A binder for this site on an SH3 domain-containing protein from unclassified Candidatus Bathyarchaeota faces a mixed chemical problem. Exposed aromatic and aliphatic side chains lie among basic, acidic and amide groups, so covering the greasy surface risks stripping water from polar atoms that then need new partners.

The target sequence is: MKRQRYRVVKEHRASFPYAMLASEGDEVTVGREDPEMPGWYWCKDGRGIEMWVPSTHLAIDGKKGKFTQDYNSTELDAAVGETVQRLGESLGWIECLNGQWRYGWIPLPKLEHLD

The starting binder is a nanobody: QVQLVESGGGSVQAGGSLRLSCAASGYTLELLPVGWFRQAPGKEREGVAALFQEDDWIYYADSVKGRFTVSLDNAKNTVYLQMNSLKPEDTALYYCAALEITTTYRRRPRLKIYWGQGTQVTVSA

This is the structural model for those sequences.
């Protein structure tokens, strides 16, 4: 089964030095929506970790959210010209695997689809 | 229990060649990404080459492009690394590795890496 691949066309550097790791069913407090990235909410988990979470991964009821699937917020540092594979996609971001077997999210505008 | 056993390491003069082998048991490598990592003293482990055989993609680190070739023999369940034009900076402990990607329920990928014990490559000036 062949996964979609992308070429990195603009450098990406992770915005946070930490990550939120969540399992389906974990609860968060849902805060503000990102004004530039609709559907991404600033959430706080039970361990006190605060991070952007895509609404595709949450059931939201007011300020309460519950994960509907596992979530790893890690972003992937990427240099122009690298190839990455798509593992998933949510709200303008791609879950990627690079040739070094590192996982992380990259914004779709920084990627060019390869055939 | 997946077992990866490397062989073929040793000492060689700069400009020389070595071929590393990694035989796998307990798992069929045909459908997994497989490849080679290395770690020099005082440095972080880095990926050298990998086969994403179901995706028809071969990755090489920039430092080894044109000099190293990774390949898989499915009948022997063995991955190889042909290393040519070796340089002193290629000196490292080389690890065979296989990547298991599970996209089970909830569609979230899980990554598990199986590691070999490593084989030493030393390149003298």
């Amino acid at each position: 089964m062949k996964r979609q691949r992308y070429r990195v066309v603009k450098e990406h550097r992770a915005s946070f030095p930490y990550a939120m790791l969540a399992s389906e069913g974990d609860e968060v407090t849902v805060g503000r929506e990102d004004p530039e990235m609709p559907g991404w909410y600033w959430c706080k988990d039970g361990r006190g970790i605060e991070m952007w979470v895509p609404s595709t991964h949450l059931a939201i009821d007011g300020k309460k959210g519950k994960f509907t699937q596992d979530y790893n917020s890690t972003e992937l540092d990427a240099a122009v010209g690298e190839t990455v594979q798509r593992l998933g996609e949510s709200l303008g971001w791609i879950e990627c695997l690079n040739g070094q077997w590192r996982y992380g999210w990259i914004p779709l505008p920084k990627l060019e689809h390869l055939d | 229990q997946v077992q990866l056993v490397e062989s073929g390491g040793g000492s060689v003069q700069a400009g020389g060649s070595l071929r590393l082998s990694c035989a796998a048991s307990g798992y069929t490598l045909e459908l997994l990404p497989v490849g080679w990592f290395r770690q020099a003293p005082g440095k972080e482990r880095e990926g050298v080459a990998a086969l994403f055989q179901e995706d028809d993609w071969i990755y090489y680190a920039d430092s080894v492009k044109g000099r190293f070739t990774v390949s898989l023999d499915n009948a022997k369940n063995t991955v190889y690394l042909q290393m040519n034009s070796l340089k002193p900076e290629d000196t490292a402990l080389y690890y065979c590795a296989a990547l298991e990607i599970t996209t089970t329920y909830r569609r979230r990928p899980r990554l598990k890496i199986y590691w070999g014990q490593g084989t030493q490559v030393t390149v003298s000036a």

All structures and binding effects described here are inferred by computation, not observed in experiments. Numbering is sequential along each chain rather than by an antibody scheme, and substitutions are always in the binder, whose variable loops are CDR1, CDR2 and CDR3.

What do F52V, W57Y and L99I do to the starting design? In the binder's CDR2, Phe52 and Trp57 both rest on target Gln85 and Gly99, while CDR3's Leu99 meets target Leu97 and Trp101. Predicted affinity falls. Val52 loses its predecessor's packing, Tyr57 keeps only target Arg5 and Thr83, and Ile99 only Trp101, suggesting that the new side chains cover too little surface.

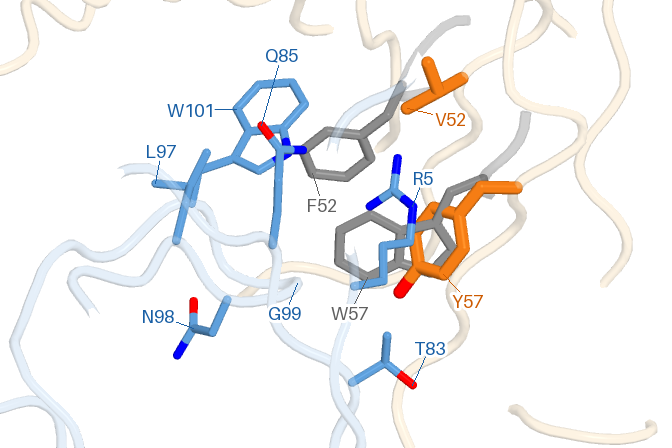
W57Y and F52V near target Arg5, Gln85 and Trp101, with old side chains gray, new ones orange and target residues blue. The close-ups each come from a single predicted structure, whose polar contacts are dashed; a bond that most other predictions lack is treated as absent in the text.

How does a candidate with Y59D, A98K and R106I fare? Binder Tyr59 hydrogen-bonds to target Gln100, Ala98 grazes target Trp101, and Arg106 forms a salt bridge with target Glu24. The predicted loss is large, and no reliable binding arrangement emerges. Removing the tyrosine ring or the salt bridge could be responsible.

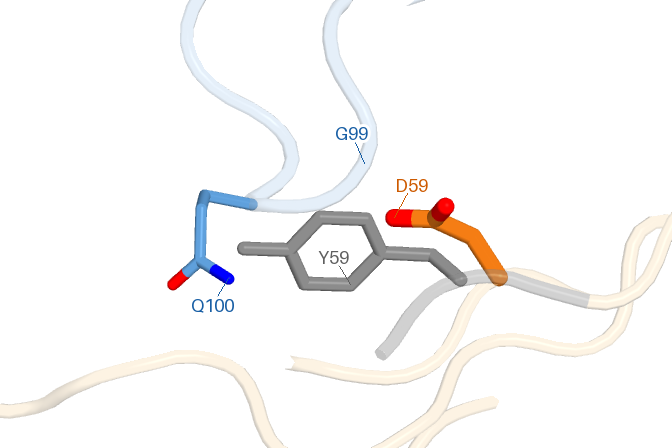
Y59D beside target Gly99 and Gln100.

What follows from F52M, D55S and R108S? Binder Phe52 covers target Gln85, Gly99 and Trp101, Asp55 hydrogen-bonds to target Gln85 and the Arg3 backbone, and Arg108 leans on target Asp70 and Tyr71. This candidate is predicted to bind far more tightly and becomes the best design so far.

Met52 lies against target Leu97 and Trp101, Ser55 keeps the Gln85 bond and adds a backbone hydrogen bond to target Arg5, and Ser108 bonds to target Gln69 and the Asp70 backbone. The binder's unchanged Glu54 now pairs with target Arg3 through both backbone and charge. A flexible methionine and small serine may let CDR2 settle closer, though no substitution can be credited alone.

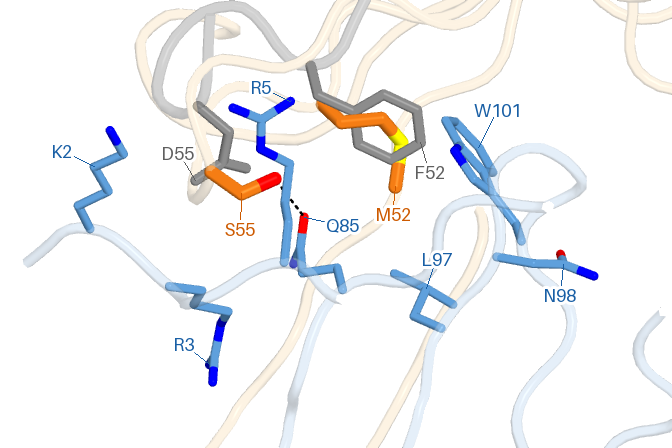
D55S and F52M with target Arg3, Arg5, Gln85, Leu97 and Trp101.

Building on that design, what do M52F, S55G and Y59L bring? Binder Met52 and Ser55 hold the contacts just described, and Tyr59 lies over target Gly99 and Gln100. Predicted affinity falls sharply, leaving no dependable model of the complex. Glycine and leucine both lack hydroxyls, so lost hydrogen bonds may contribute.

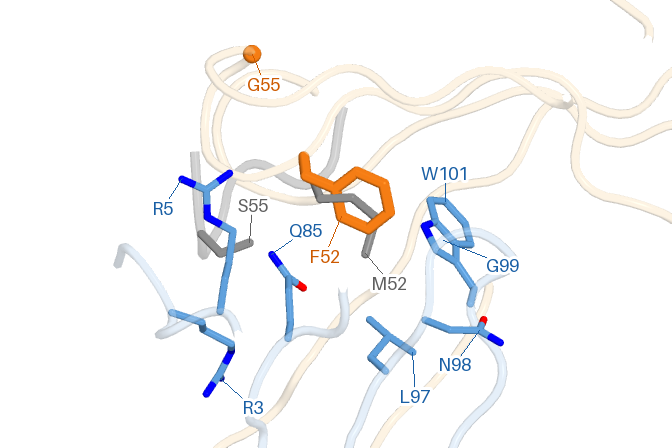
M52F and S55G near target Arg5, Gln85 and Trp101.

What happens with E54T, T103R and R110K? Binder Glu54 pairs with target Arg3, which Thr103 only brushes, and Arg110 pairs with target Asp70. The set is expected to reduce affinity greatly. Arg103 gains a salt bridge to target Glu95, but Thr54 and Lys110 find no lasting partners, and binder Met52 loses its packing. One new ion pair apparently cannot replace all this.

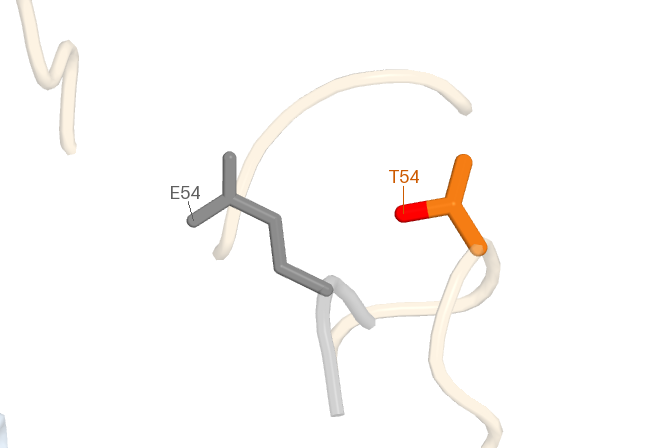
E54T, with the old binder laid onto the new pose and no target residues drawn.

How do I101E, R107N and P109K in CDR3 compare? Binder Ile101 and Pro109 touch target Leu87, the proline also meets target Glu95, and Arg107 skims target Gln69. Predicted affinity is essentially unchanged, and the substitutions are not kept. None of the new residues holds a steady contact, so the old contacts may contribute little here.

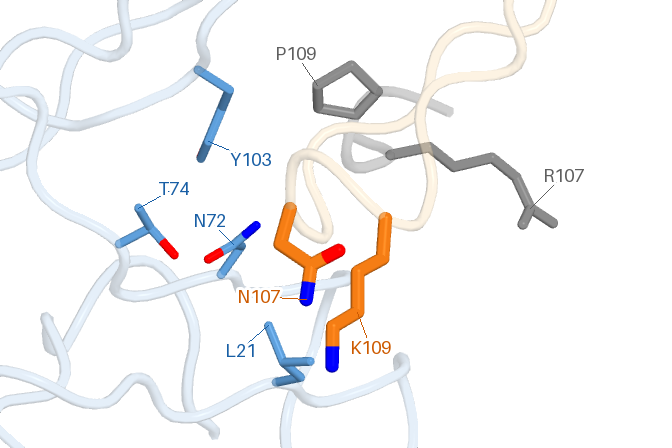
P109K and R107N near target Leu21, Asn72, Thr74 and Tyr103, with the old binder laid onto the new pose.

What is the effect of G35Q, E54Y and W57L? CDR1's Gly35 lies at the edge of target Trp101, binder Glu54 engages target Arg3, and binder Trp57 spans target Arg5, Thr83 to Gln85, Asn98 and Gly99. The candidate is predicted to bind far more weakly and cannot be placed with confidence. Lost charge, lost ring surface and crowding at position 35 are all plausible causes.

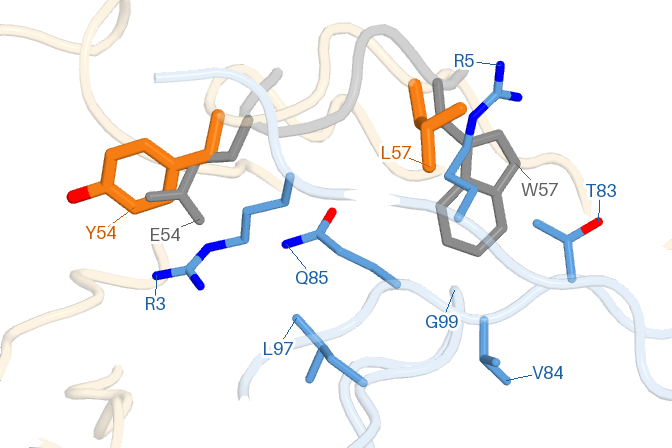
W57L and E54Y near target Arg3, Arg5 and Thr83, with the variant laid onto the earlier design's pose.

Where do P33N, E54D and R106K lead? CDR1's Pro33 rests on target Trp101, binder Glu54 pairs with target Arg3, and Arg106 makes a backbone hydrogen bond to target Gln69. Predicted affinity rises, making this the best design so far. Asp54 preserves the Arg3 interactions and adds a hydrogen bond to target Gln85, while binder Gln53 gains a backbone bond to target Lys2. Asn33 and Lys106 make only glancing contact. The shorter acid may fit more snugly, although its effect is not isolated.

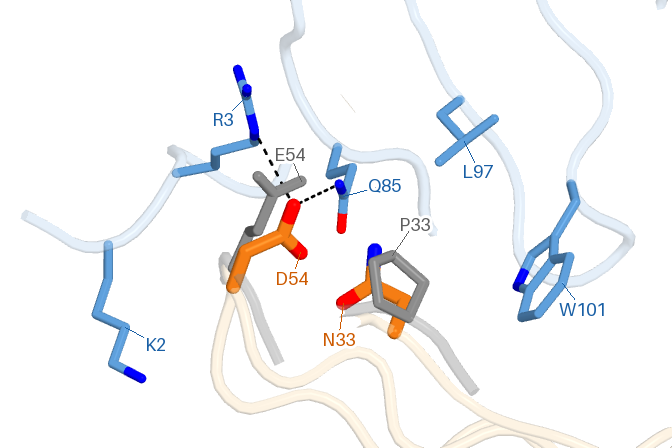
E54D and P33N with target Lys2, Arg3, Gln85 and Trp101.

With those carried forward, what do M52F, Y59I and I113F do? Binder Met52 and Ile113 both contact target Trp101, and Tyr59 bonds to target Gln100. The result is a predicted loss. Both phenylalanines still reach Trp101, but Ile59 touches only target Gly99, making the missing Gln100 interaction a likely cause.

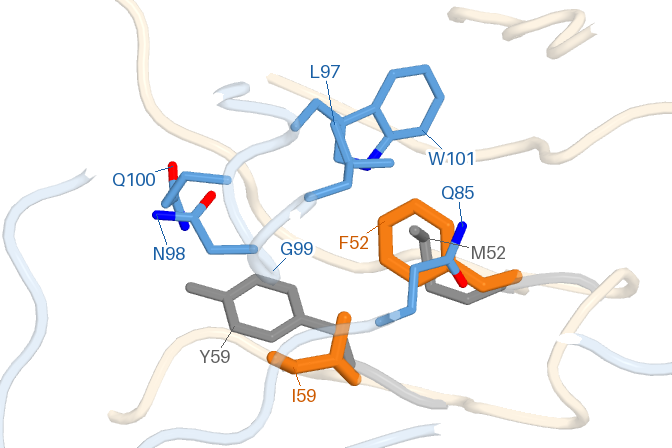
M52F and Y59I near target Gly99, Gln100 and Trp101.

What comes of D54M, S55W and A97W? Binder Asp54 and Ser55 engage target Arg3 and Gln85, and Ala97 sits against target Trp101. Predicted affinity drops steeply, with no trustworthy pose. Tryptophans may be too bulky for these close quarters, and methionine cannot form a salt bridge.

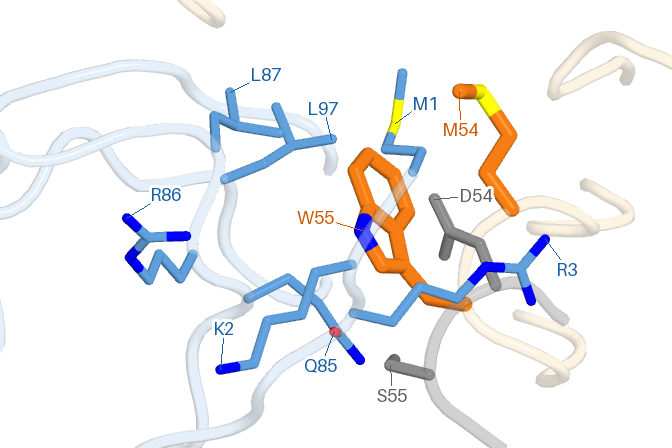
S55W and D54M near target Lys2, Arg3 and Gln85.

How does the binder respond to N33L, D56E and Y59L? Its Asn33 lightly touches target Gln85, Leu97 and Trp101, Asp56 pairs with target Lys2, and Tyr59 bonds to target Gln100. Much weaker binding is predicted, and the complex's geometry is uncertain. Another loss involving Tyr59 points toward that residue without clearing the other substitutions.

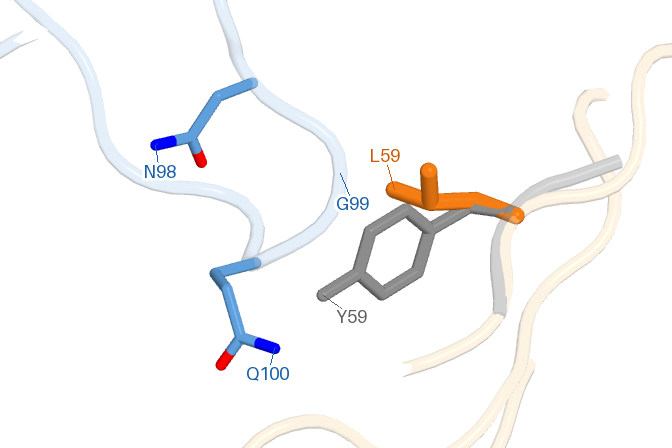
Y59L near target Asn98, Gly99 and Gln100, with the variant laid onto the earlier design's pose.

What about D54V, W57T and Y59T, all in CDR2? The outgoing residues respectively hold target Arg3, a patch around Arg5 and Thr83, and Gln100. A large predicted loss follows. Val54 scarcely reaches the target, Thr57 retains only Arg5, and Thr59 has no stable contact. Short, branched side chains seem unable to stand in for the acid and rings.

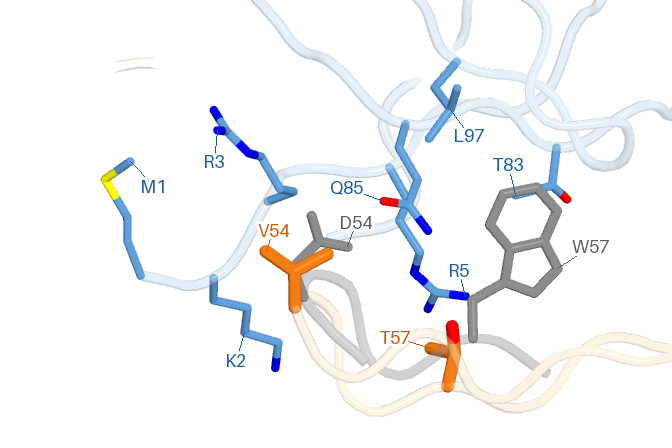
W57T and D54V with target Arg3, Arg5, Thr83 and Gln85.

What changes with T103I, R107G and P109V in CDR3? Binder Thr103 grazes target Arg3 and Leu87, Arg107 bonds to target Glu24 and the Thr68 backbone, and Pro109 meets target Leu87 and Glu95. These substitutions are expected to enhance affinity, and the candidate becomes the best design so far. Ile103 and Val109 both lie against Leu87, while binder Val109 and Leu111 reach target Tyr103. Added hydrophobic packing, perhaps eased by glycine's flexibility, appears to outweigh the arginine's lost bonds.

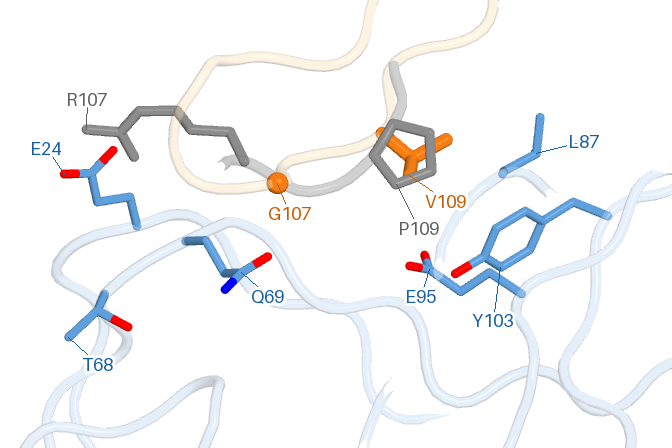
P109V and R107G near target Glu24, Thr68, Leu87 and Tyr103.

On this background, how do S55H, S108K and V109I fare? Binder Ser55 bonds to target Arg5 and Gln85, Ser108 to the target's Asp70 backbone, and Val109 touches target Leu87 and Tyr103. Predicted affinity falls. Lys108 gains a salt bridge to Asp70 and Ile109 trades Tyr103 for target Glu95, but His55 disengages and binder Asp54 loses its backbone pairing with target Arg3. Histidine may push CDR2 away.

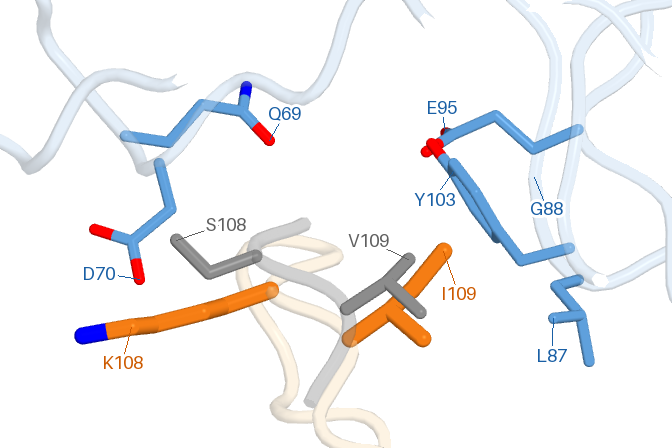
V109I and S108K with target Asp70, Leu87, Glu95 and Tyr103.

What results from M52F, Y59F and I103A? Binder Met52 contacts target Trp101, Tyr59 target Gly99 and Gln100, and Ile103 target Leu87. The candidate is predicted to bind more weakly. Phe52 packs broadly, but Phe59 loses the Gln100 hydrogen bond, Ala103 leaves Leu87, and binder Lys106 loses a salt bridge to target Glu24. The missing hydroxyl and looser CDR3 may both matter.

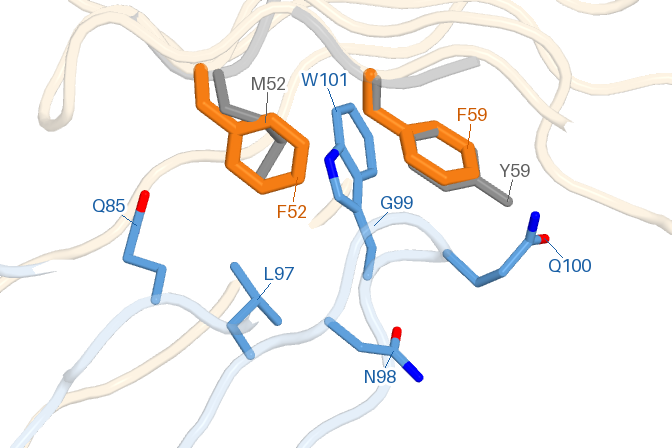
M52F and Y59F near target Leu97, Gln100 and Trp101.

How do D54W, I101T and S108D affect the interface? Binder Asp54 pairs with target Arg3, Ile101 touches target Arg3 and Leu87, and Ser108 bonds to target Asp70. They are expected to reduce affinity. Trp54 keeps the backbone pairing without the salt bridge, Thr101 merely brushes Leu87, and Asp108 sits near target Glu24 and Asp70, which probably repel it.

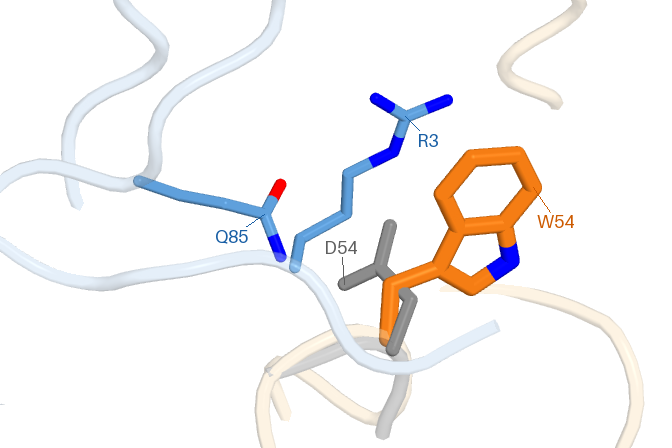
D54W beside target Arg3 and Gln85.

The best design overall combines F52M, D55S and R108S with P33N, E54D and R106K, then T103I, R107G and P109V. It has a confidently modelled interface and is predicted to bind far more tightly than the starting nanobody.

Its sequence is: QVQLVESGGGSVQAGGSLRLSCAASGYTLELLNVGWFRQAPGKEREGVAALMQDSDWIYYADSVKGRFTVSLDNAKNTVYLQMNSLKPEDTALYYCAALEITITYKGSVRLKIYWGQGTQVTVSA

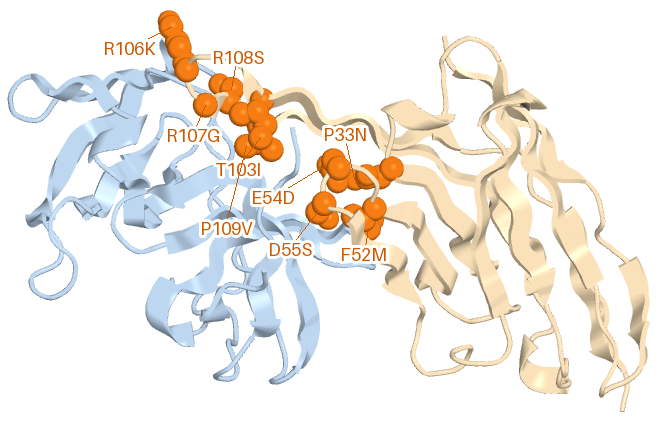
The whole final complex, with the target pale blue, the binder pale orange and side chains that differ from the start as orange spheres.

For this target, the predictions favor a binder that surrounds target Trp101 with nonpolar side chains, here Phe37, Ala50, Met52, Ala97, Leu99 and Ile113. In CDR2 they favor acids at 54 and 56 facing target Arg3 and Lys2, a small hydrogen-bonding serine at 55, a broad tryptophan at 57, and a tyrosine at 59 for target Gln100. In CDR3 they favor aliphatic residues at 103 and 109 against target Leu87, with serine at 108 and basic residues at 106 and 110 near target Glu24 and Asp70.

They disfavor bulk at binder position 55, smaller side chains at 57 or 59, loss of the acid at 54 and an added acid at 108. Because the substitutions come in groups, each single-position preference remains an inference.